Q: The target is a GSK3B-interacting protein-like sequence from Centruroides, possibly one domain of the protein: MNNNSDQENGITWREEAESVISDVKFAVSGISISEILPLTERIVYLNIETKENRKMCLEMSPRGFRVVSESFDVIDPEHLQNTKYYETLYSLLDTHSPQYRQLFGNALVNKLSKLQC

The starting minibinder is: GKSLLEIIKEKIKKATPEQAEQILIYVAEYANKMSNLDLKEILDELKGKKFNAEIIEKNGKIIVKNDKFTLIFEKNEEGKYKATEIEIKKVQ

Folding the sequences together gives this model.
């Protein structure tokens, strides 16, 4: 009945995904792990809507992050032929969402403004 | 207006040694989450300002350390310096 996929036995891909989601959540309109697409020990899919209202489904794997479609919960074979792997979710979002970049920069500026220089 | 890099450099210019240390720690913490932030210019600005840390460049790394912290910076694939190690030590 219970298949032990090792997703729950230590630092799993789900836990890694939840960590990066927490880091960027403030700078996107929505982000969550796909509950429709398969979750394996090597692959997690993320649904993201940017502040520009662009929807994407991403593959997260040991190779990094890539866009697999422009819809939630969908893998588009045409995207797989042309997709680029990014080392981090941050670099992917910086490329695809100017408002993500601006919001992260603003957060650092806020931290710095609390220093009395 | 001013770019993020310009804002950071201005803060460093006005900073006390303790403030410059804190600026560097915040910037190092954010660098891994901001793909466009290149720390080289920030580290060069800190070299021109005497603050309470040793700056060592060797083997393609820049190491900034004192009794409170050790930070290691390396170029990524785009040639931009990013924090690869952030160690904050407990001080007695």
């Amino acid at each position: 009945m219970n298949n032990n996929s090792d997703q729950e036995n230590g630092i799993t891909w789900r836990e890694e995904a939840e960590s990066v989601i927490s880091d960027v959540k403030f700078a996107v309109s929505g982000i969550s792990i796909s509950e429709i697409l398969p979750l394996t020990e090597r692959i997690v899919y993320l649904n993201i809507e940017t502040k520009e209202n662009r929807k994407m489904c991403l593959e997260m794997s040991p190779r990094g992050f890539r866009v697999v479609s422009e819809s939630f919960d969908v893998i588009d074979p045409e995207h797989l032929q042309n997709t680029k792997y990014y080392e981090t979710l941050y670099s992917l979002l910086d490329t695809h969402s100017p408002q993500y970049r601006q919001l992260f920069g603003n957060a650092l500026v806020n931290k710095l403004s609390k220093l009395q220089c | 207006g001013k770019s993020l890099l310009e804002i950071i450099k201005e803060k460093i210019k006005k900073a006390t040694p303790e403030q410059a240390e804190q600026i560097l720690i915040y910037v190092a913490e954010y660098a891994n989450k901001m793909s466009n932030l290149d720390l080289k210019e920030i580290l060069d600005e800190l070299k021109g300002k005497k603050f309470n840390a040793e700056i060592i460049e060797k083997n393609g790394k820049i190491i900034v350390k004192n009794d409170k912290f050790t930070l290691i910076f390396e170029k990524n694939e785009e040639g931009k310096y990013k924090a690869t190690e952030i160690e904050i030590k407990k001080v007695q």

Where do they meet?

A: The target offers a largely hydrophobic helical surface at Phe104, Leu108 and Leu112, with Leu115, Gln116 and Cys117 at one end and Asp23, Tyr90, Asp94, Tyr100 and Arg101 at the other. The binder covers it with its first two helices and the following loop. All structures and binding effects here come from computation, not experiment.

Q: The binder's Met34, in that loop, rests against the target's Phe104. What does the replacement M34K do to binding?

A: It is predicted to impair binding severely, and no reliable bound arrangement emerges. A charge is probably costly beside this aromatic ring.

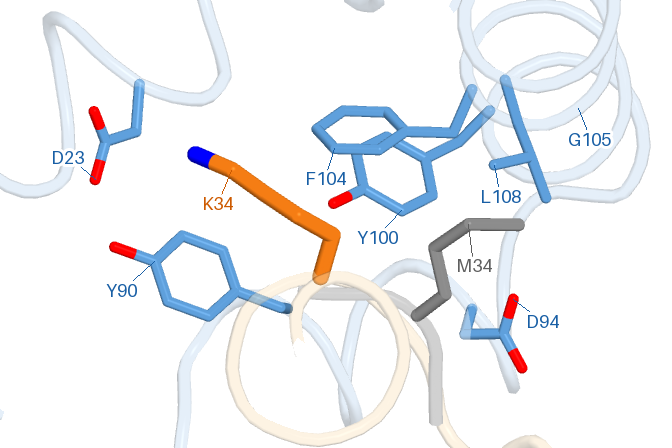
M34K near the target's Tyr100 and Phe104, with the old side chain gray, the new one orange and target residues blue. Dashes in these pictures mark polar contacts in a single prediction; the description keeps to bonds found in a majority of the models.

Q: The binder's loop residue Leu37 only grazes the target's Leu108. Is binding better after L37W?

A: No, it is predicted to be worse, and the binder's placement becomes uncertain. Tryptophan may fit poorly where leucine sits.

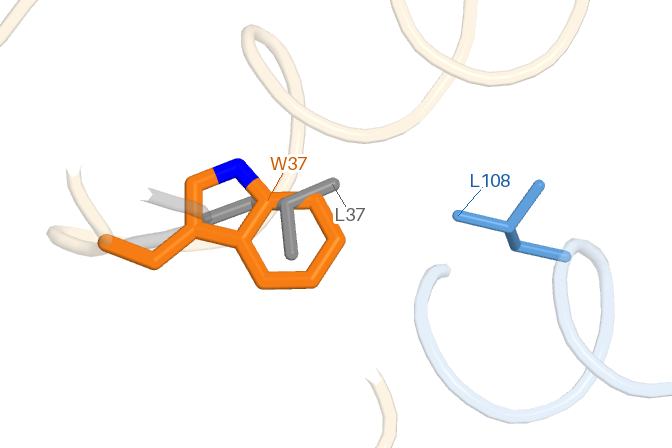
L37W beside the target's Leu108.

Q: Ile23, in the binder's second helix, lies against the target's Leu112 and Leu115. Is I23L worth it?

A: Not for binding; little change is expected. Leucine keeps the Leu112 contact and loses Leu115, which suggests the latter is dispensable at this position.

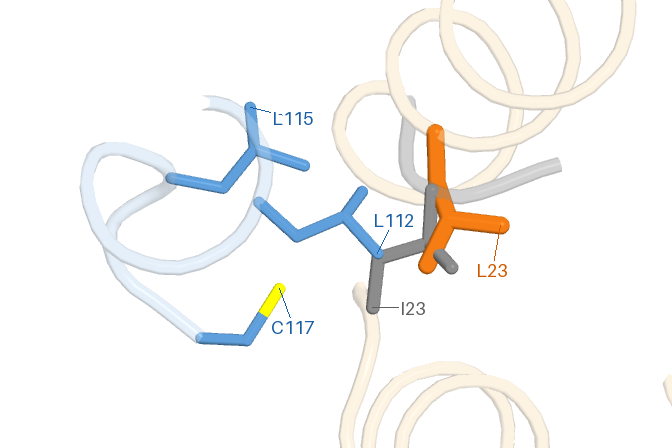
I23L with the target's Leu112, Leu115 and Cys117.

Q: Back at the binder's Leu37, on the fringe of the target's Leu108, what does L37M do?

A: It impairs predicted binding, with no dependable docking. Since both a bulky and a flexible substitute fall short, leucine's shape may support the loop, though its faint target contact cannot explain the loss.

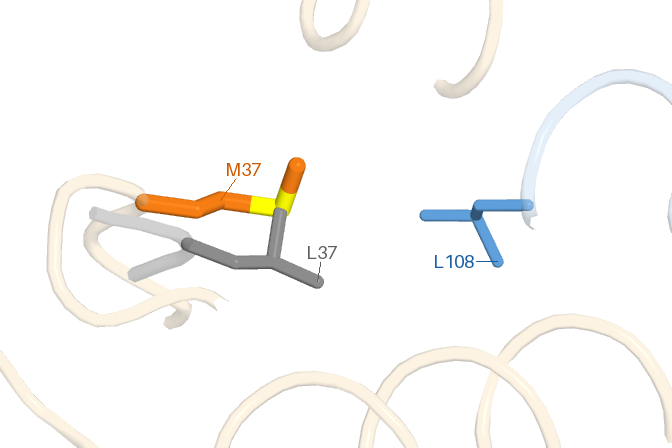
L37M beside the target's Leu108.

Q: Gln19, in the binder's second helix, touches the target's terminal Cys117. Is binding better after Q19W?

A: No, it is predicted to be far worse, and the complex is no longer modelled with confidence. A large ring may crowd the target's tail, where a slim polar side chain fits.

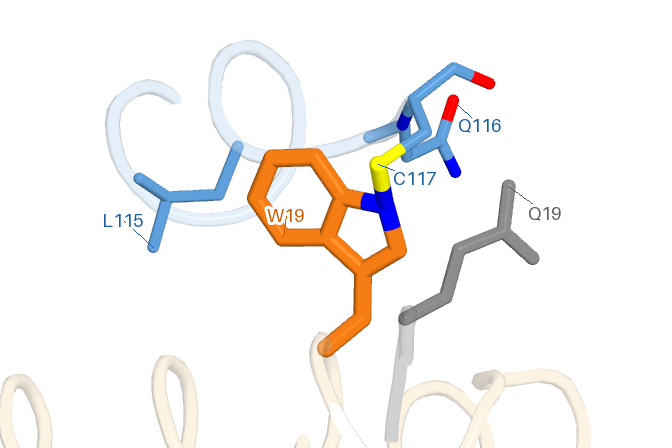
Q19W near the target's Leu115, Gln116 and Cys117.

Q: Is M34F worth it, putting an aromatic ring where the binder's methionine meets the target's Phe104?

A: Probably not; binding is predicted to fall, and no clear binding mode remains. Hydrophobicity alone seems insufficient, perhaps because the ring is too big.

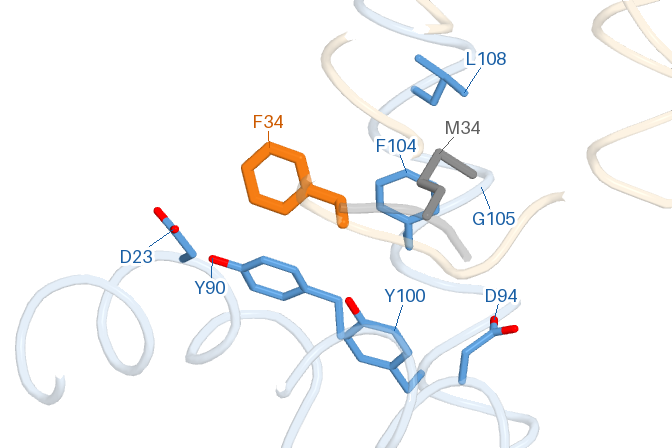
M34F near the target's Tyr100, Phe104 and Leu108.

Q: The binder's loop residue Ser35 touches the target's Ser91 and Asp94, hydrogen-bonding to Asp94 through both side chain and backbone. What does S35L do?

A: It weakens modelled binding and leaves the docking unresolved. Leucine has no hydroxyl to offer, and would probably press a greasy group against the carboxylate.

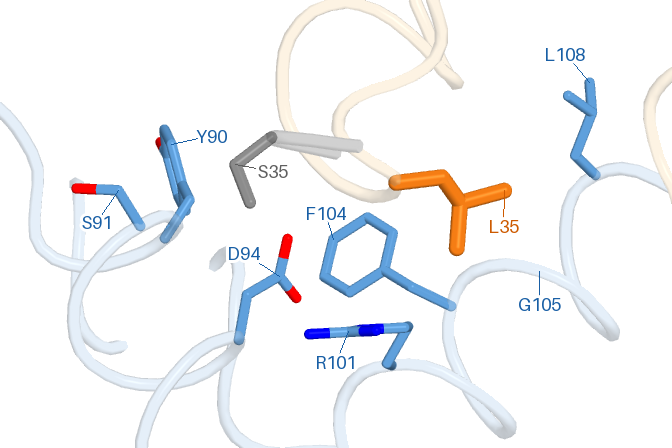
S35L, laid onto the earlier design's pose, near the target's Ser91, Asp94 and Arg101.

Q: Is binding better after M34Y, at the binder's contact with the target's Phe104?

A: No, the prediction is worse, with no trustworthy placement. Tyrosine fares like phenylalanine, consistent with too little room for a ring.

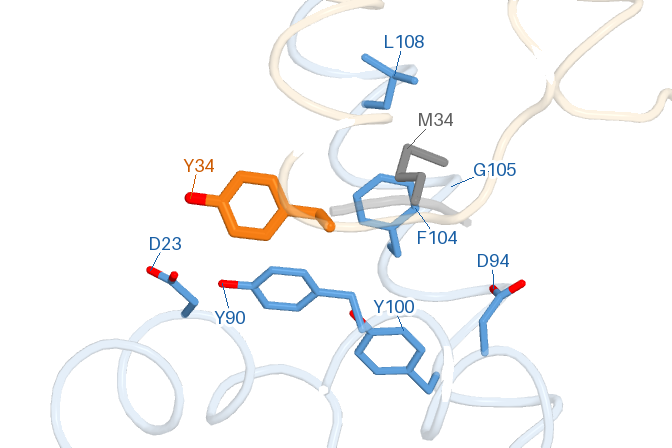
M34Y near the target's Asp94, Tyr100 and Phe104.

Q: Ala15, in the loop between the binder's first two helices, brushes the target's Cys117. Is A15W worth it?

A: Probably not; a drop in binding is predicted, and the bound geometry is uncertain. The added bulk may disturb the turn or obstruct the target's tail.

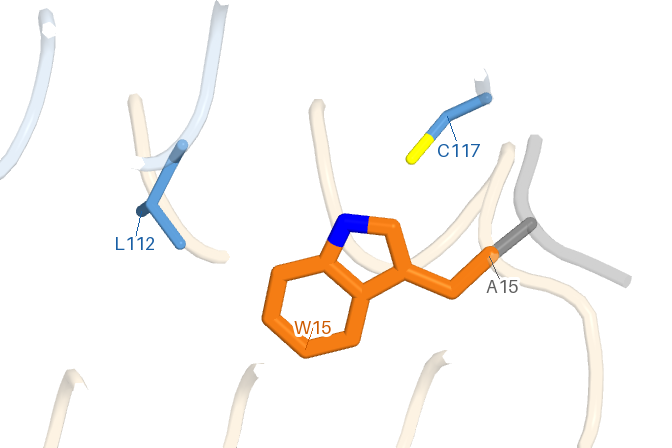
A15W with the target's Leu112 and Cys117.

Q: Tyr30, in the binder's second helix, spreads over the target's Phe104, Ala107, Leu108 and Lys111. What does Y30N do?

A: It impairs predicted binding and yields no convincing complex. A short polar side chain probably cannot cover this hydrophobic patch.

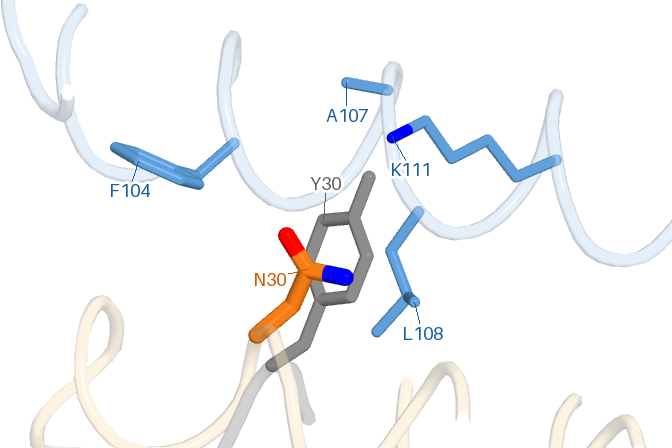
Y30N facing the target's Phe104, Ala107, Leu108 and Lys111.

Q: Is binding better after I23T, where the binder's isoleucine meets the target's Leu112 and Leu115?

A: Not better; the prediction is about the same. Threonine, like leucine, retains only Leu112, so the position appears to tolerate some variety in shape and polarity.

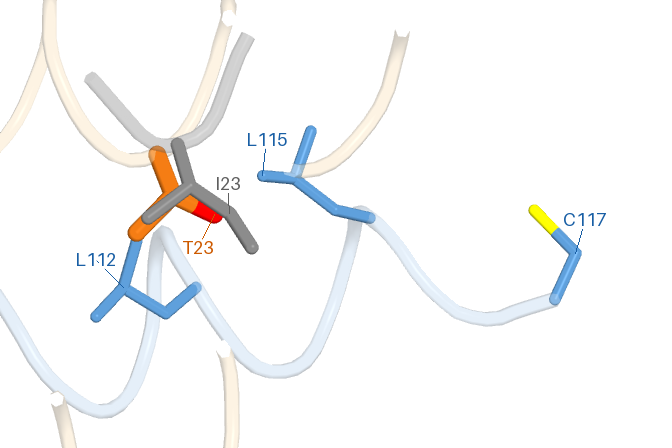
I23T with the target's Leu112, Leu115 and Cys117.

Q: Is Y30A worth it, given the binder tyrosine's contacts from the target's Phe104 to Lys111?

A: Probably not; binding is expected to fall. Alanine reaches only Leu108. Together with asparagine, this suggests that the ring's broad coverage matters.

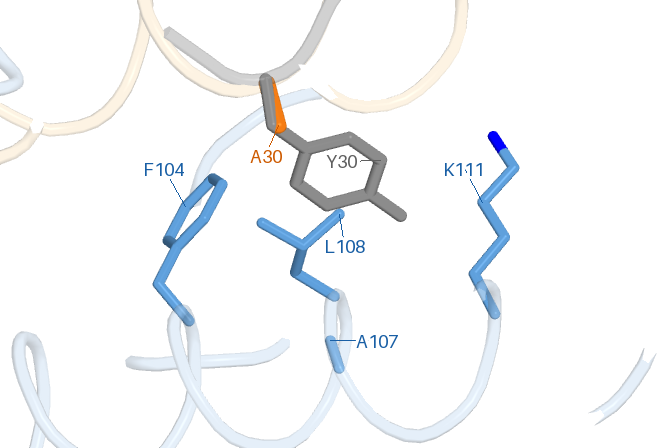
Y30A facing the target's Phe104, Ala107, Leu108 and Lys111.

Q: The binder's loop residue Asn36 makes only glancing contact with the target's Asp94 and Arg101. What does N36G do?

A: It enhances predicted binding and becomes the baseline. Glycine has no persistent target contact, and the binder's Tyr26 and Ser35 lose their packing against the target's Leu112 and Asp94, respectively. A close approach of like charges, the binder's Glu77 and the target's Glu87, also disappears. That relief may help, as may glycine's freedom to adopt backbone angles that suit the loop.

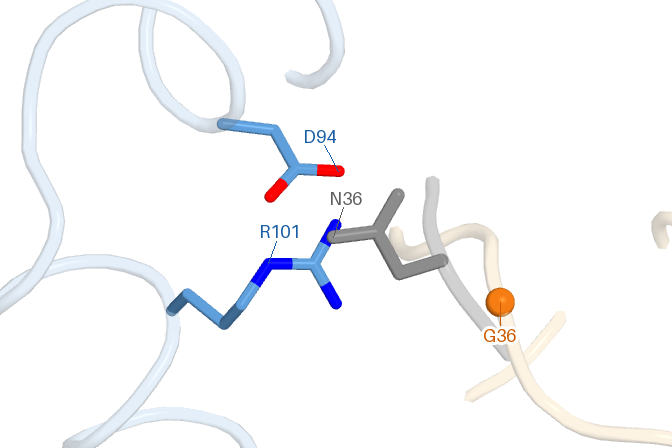
N36G near the target's Asp94 and Arg101.

Q: On this baseline, the binder's Met34 still leans on the target's Phe104. Is binding better after M34V?

A: Yes, far better in the prediction, and the baseline now carries N36G+M34V. Valine nestles against the target's Tyr100, Arg101 and Phe104, while the binder's Tyr30 gains contact with the target's Gly105. A compact hydrophobic group probably lets the loop settle closer than lysine or a ring would. Those were assessed without Gly36, however, and valine only with it.

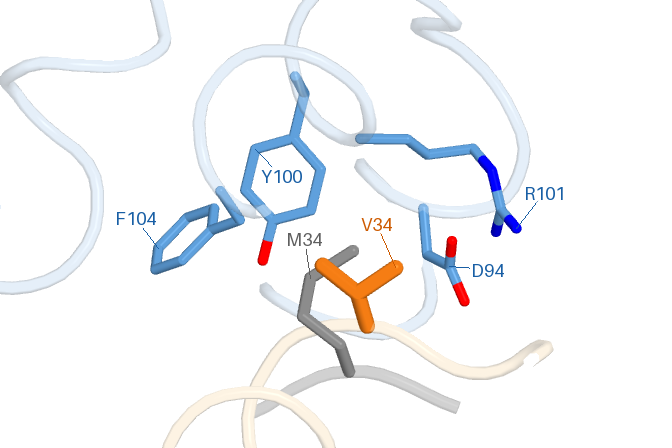
M34V among the target's Asp94, Tyr100, Arg101 and Phe104.

Q: Lys33, ending the binder's second helix, lies against the target's Asp23, Tyr90 and Phe104, with a backbone hydrogen bond to Tyr100. Is K33R worth it?

A: Probably not; a steep fall in binding is predicted, with no well-defined complex. The charge is preserved, so arginine's broader tip may be too much for the space among these residues.

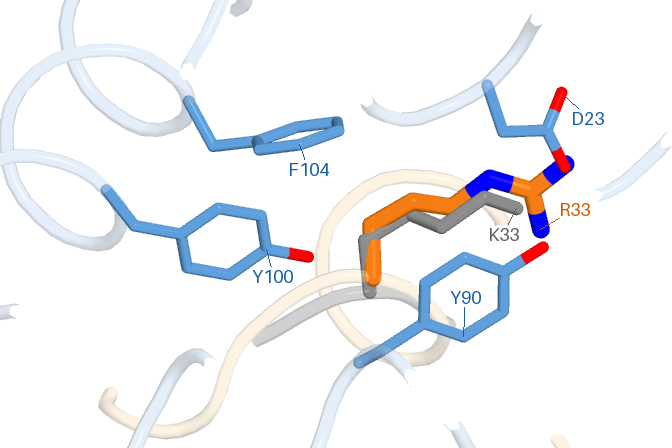
K33R among the target's Asp23, Tyr90, Tyr100 and Phe104.

Q: Lys11, in the binder's first helix, touches the target's Leu112 and hydrogen-bonds to the backbone of Leu112 and Leu115. What does K11L do?

A: It greatly impairs computed binding. Leucine touches Leu112 and Gln116 but cannot make those hydrogen bonds. The binder's Lys14 loses the target's Cys117, its Ile23 loses Leu115, its Tyr26 regains Leu112, and its Gln19 shifts a hydrogen bond from the backbone of Gln116 to that of Leu115. Lysine's amino group probably caps the end of the target helix and steadies the tail.

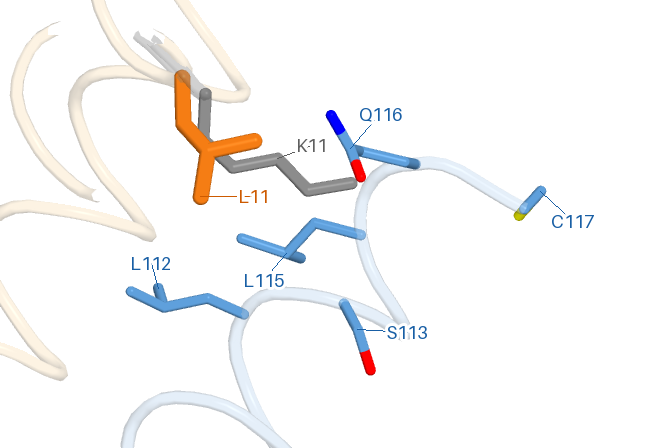
K11L with the target's Leu112, Leu115, Gln116 and Cys117.

Q: Asn32, late in the binder's second helix, just skims the target's Tyr90. Is binding better after N32S?

A: Yes, it is predicted to be better, and this step joins the baseline. Serine touches Tyr90 just as lightly, so the contacts do not explain the gain.

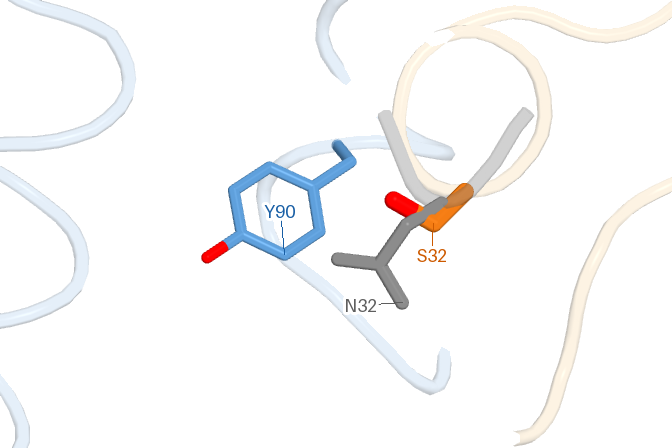
N32S beside the target's Tyr90.

Q: Which design is best overall?

A: The one carrying N32S+M34V+N36G, which has a confidently modelled interface and is predicted to bind far better than the start: GKSLLEIIKEKIKKATPEQAEQILIYVAEYASKVSGLDLKEILDELKGKKFNAEIIEKNGKIIVKNDKFTLIFEKNEEGKYKATEIEIKKVQ

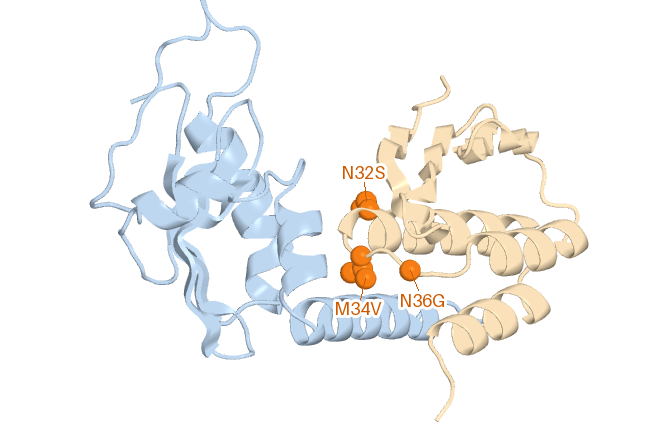
The final complex, with the target pale blue, the binder pale orange and side chains that differ from the start as orange spheres.

Q: What does this target want from a binder?

A: The predictions favor hydrophobic coverage of the target's helix, with polar anchors at both ends. In the middle, the binder needs a broad ring like Tyr30 over the target's Phe104 and Leu108, and compact Val34 against Tyr100, Arg101 and Phe104. At one end, the binder's Lys33 fits beside the target's Asp23 and Tyr90, and its Ser35 hydrogen-bonds to Asp94 and Arg101. At the other, its Lys11 and Gln19 hydrogen-bond to the backbone of the target's helix end and tail.

Elsewhere on the binder, the predictions favor Ser32, Gly36 and retaining Leu37, while position 23 accepts isoleucine, leucine or threonine. They argue against tryptophan at 15 or 19, lysine or aromatic rings at 34, arginine at 33, shrinking Tyr30, and trading the hydrogen bonds of Lys11 or Ser35 for leucine.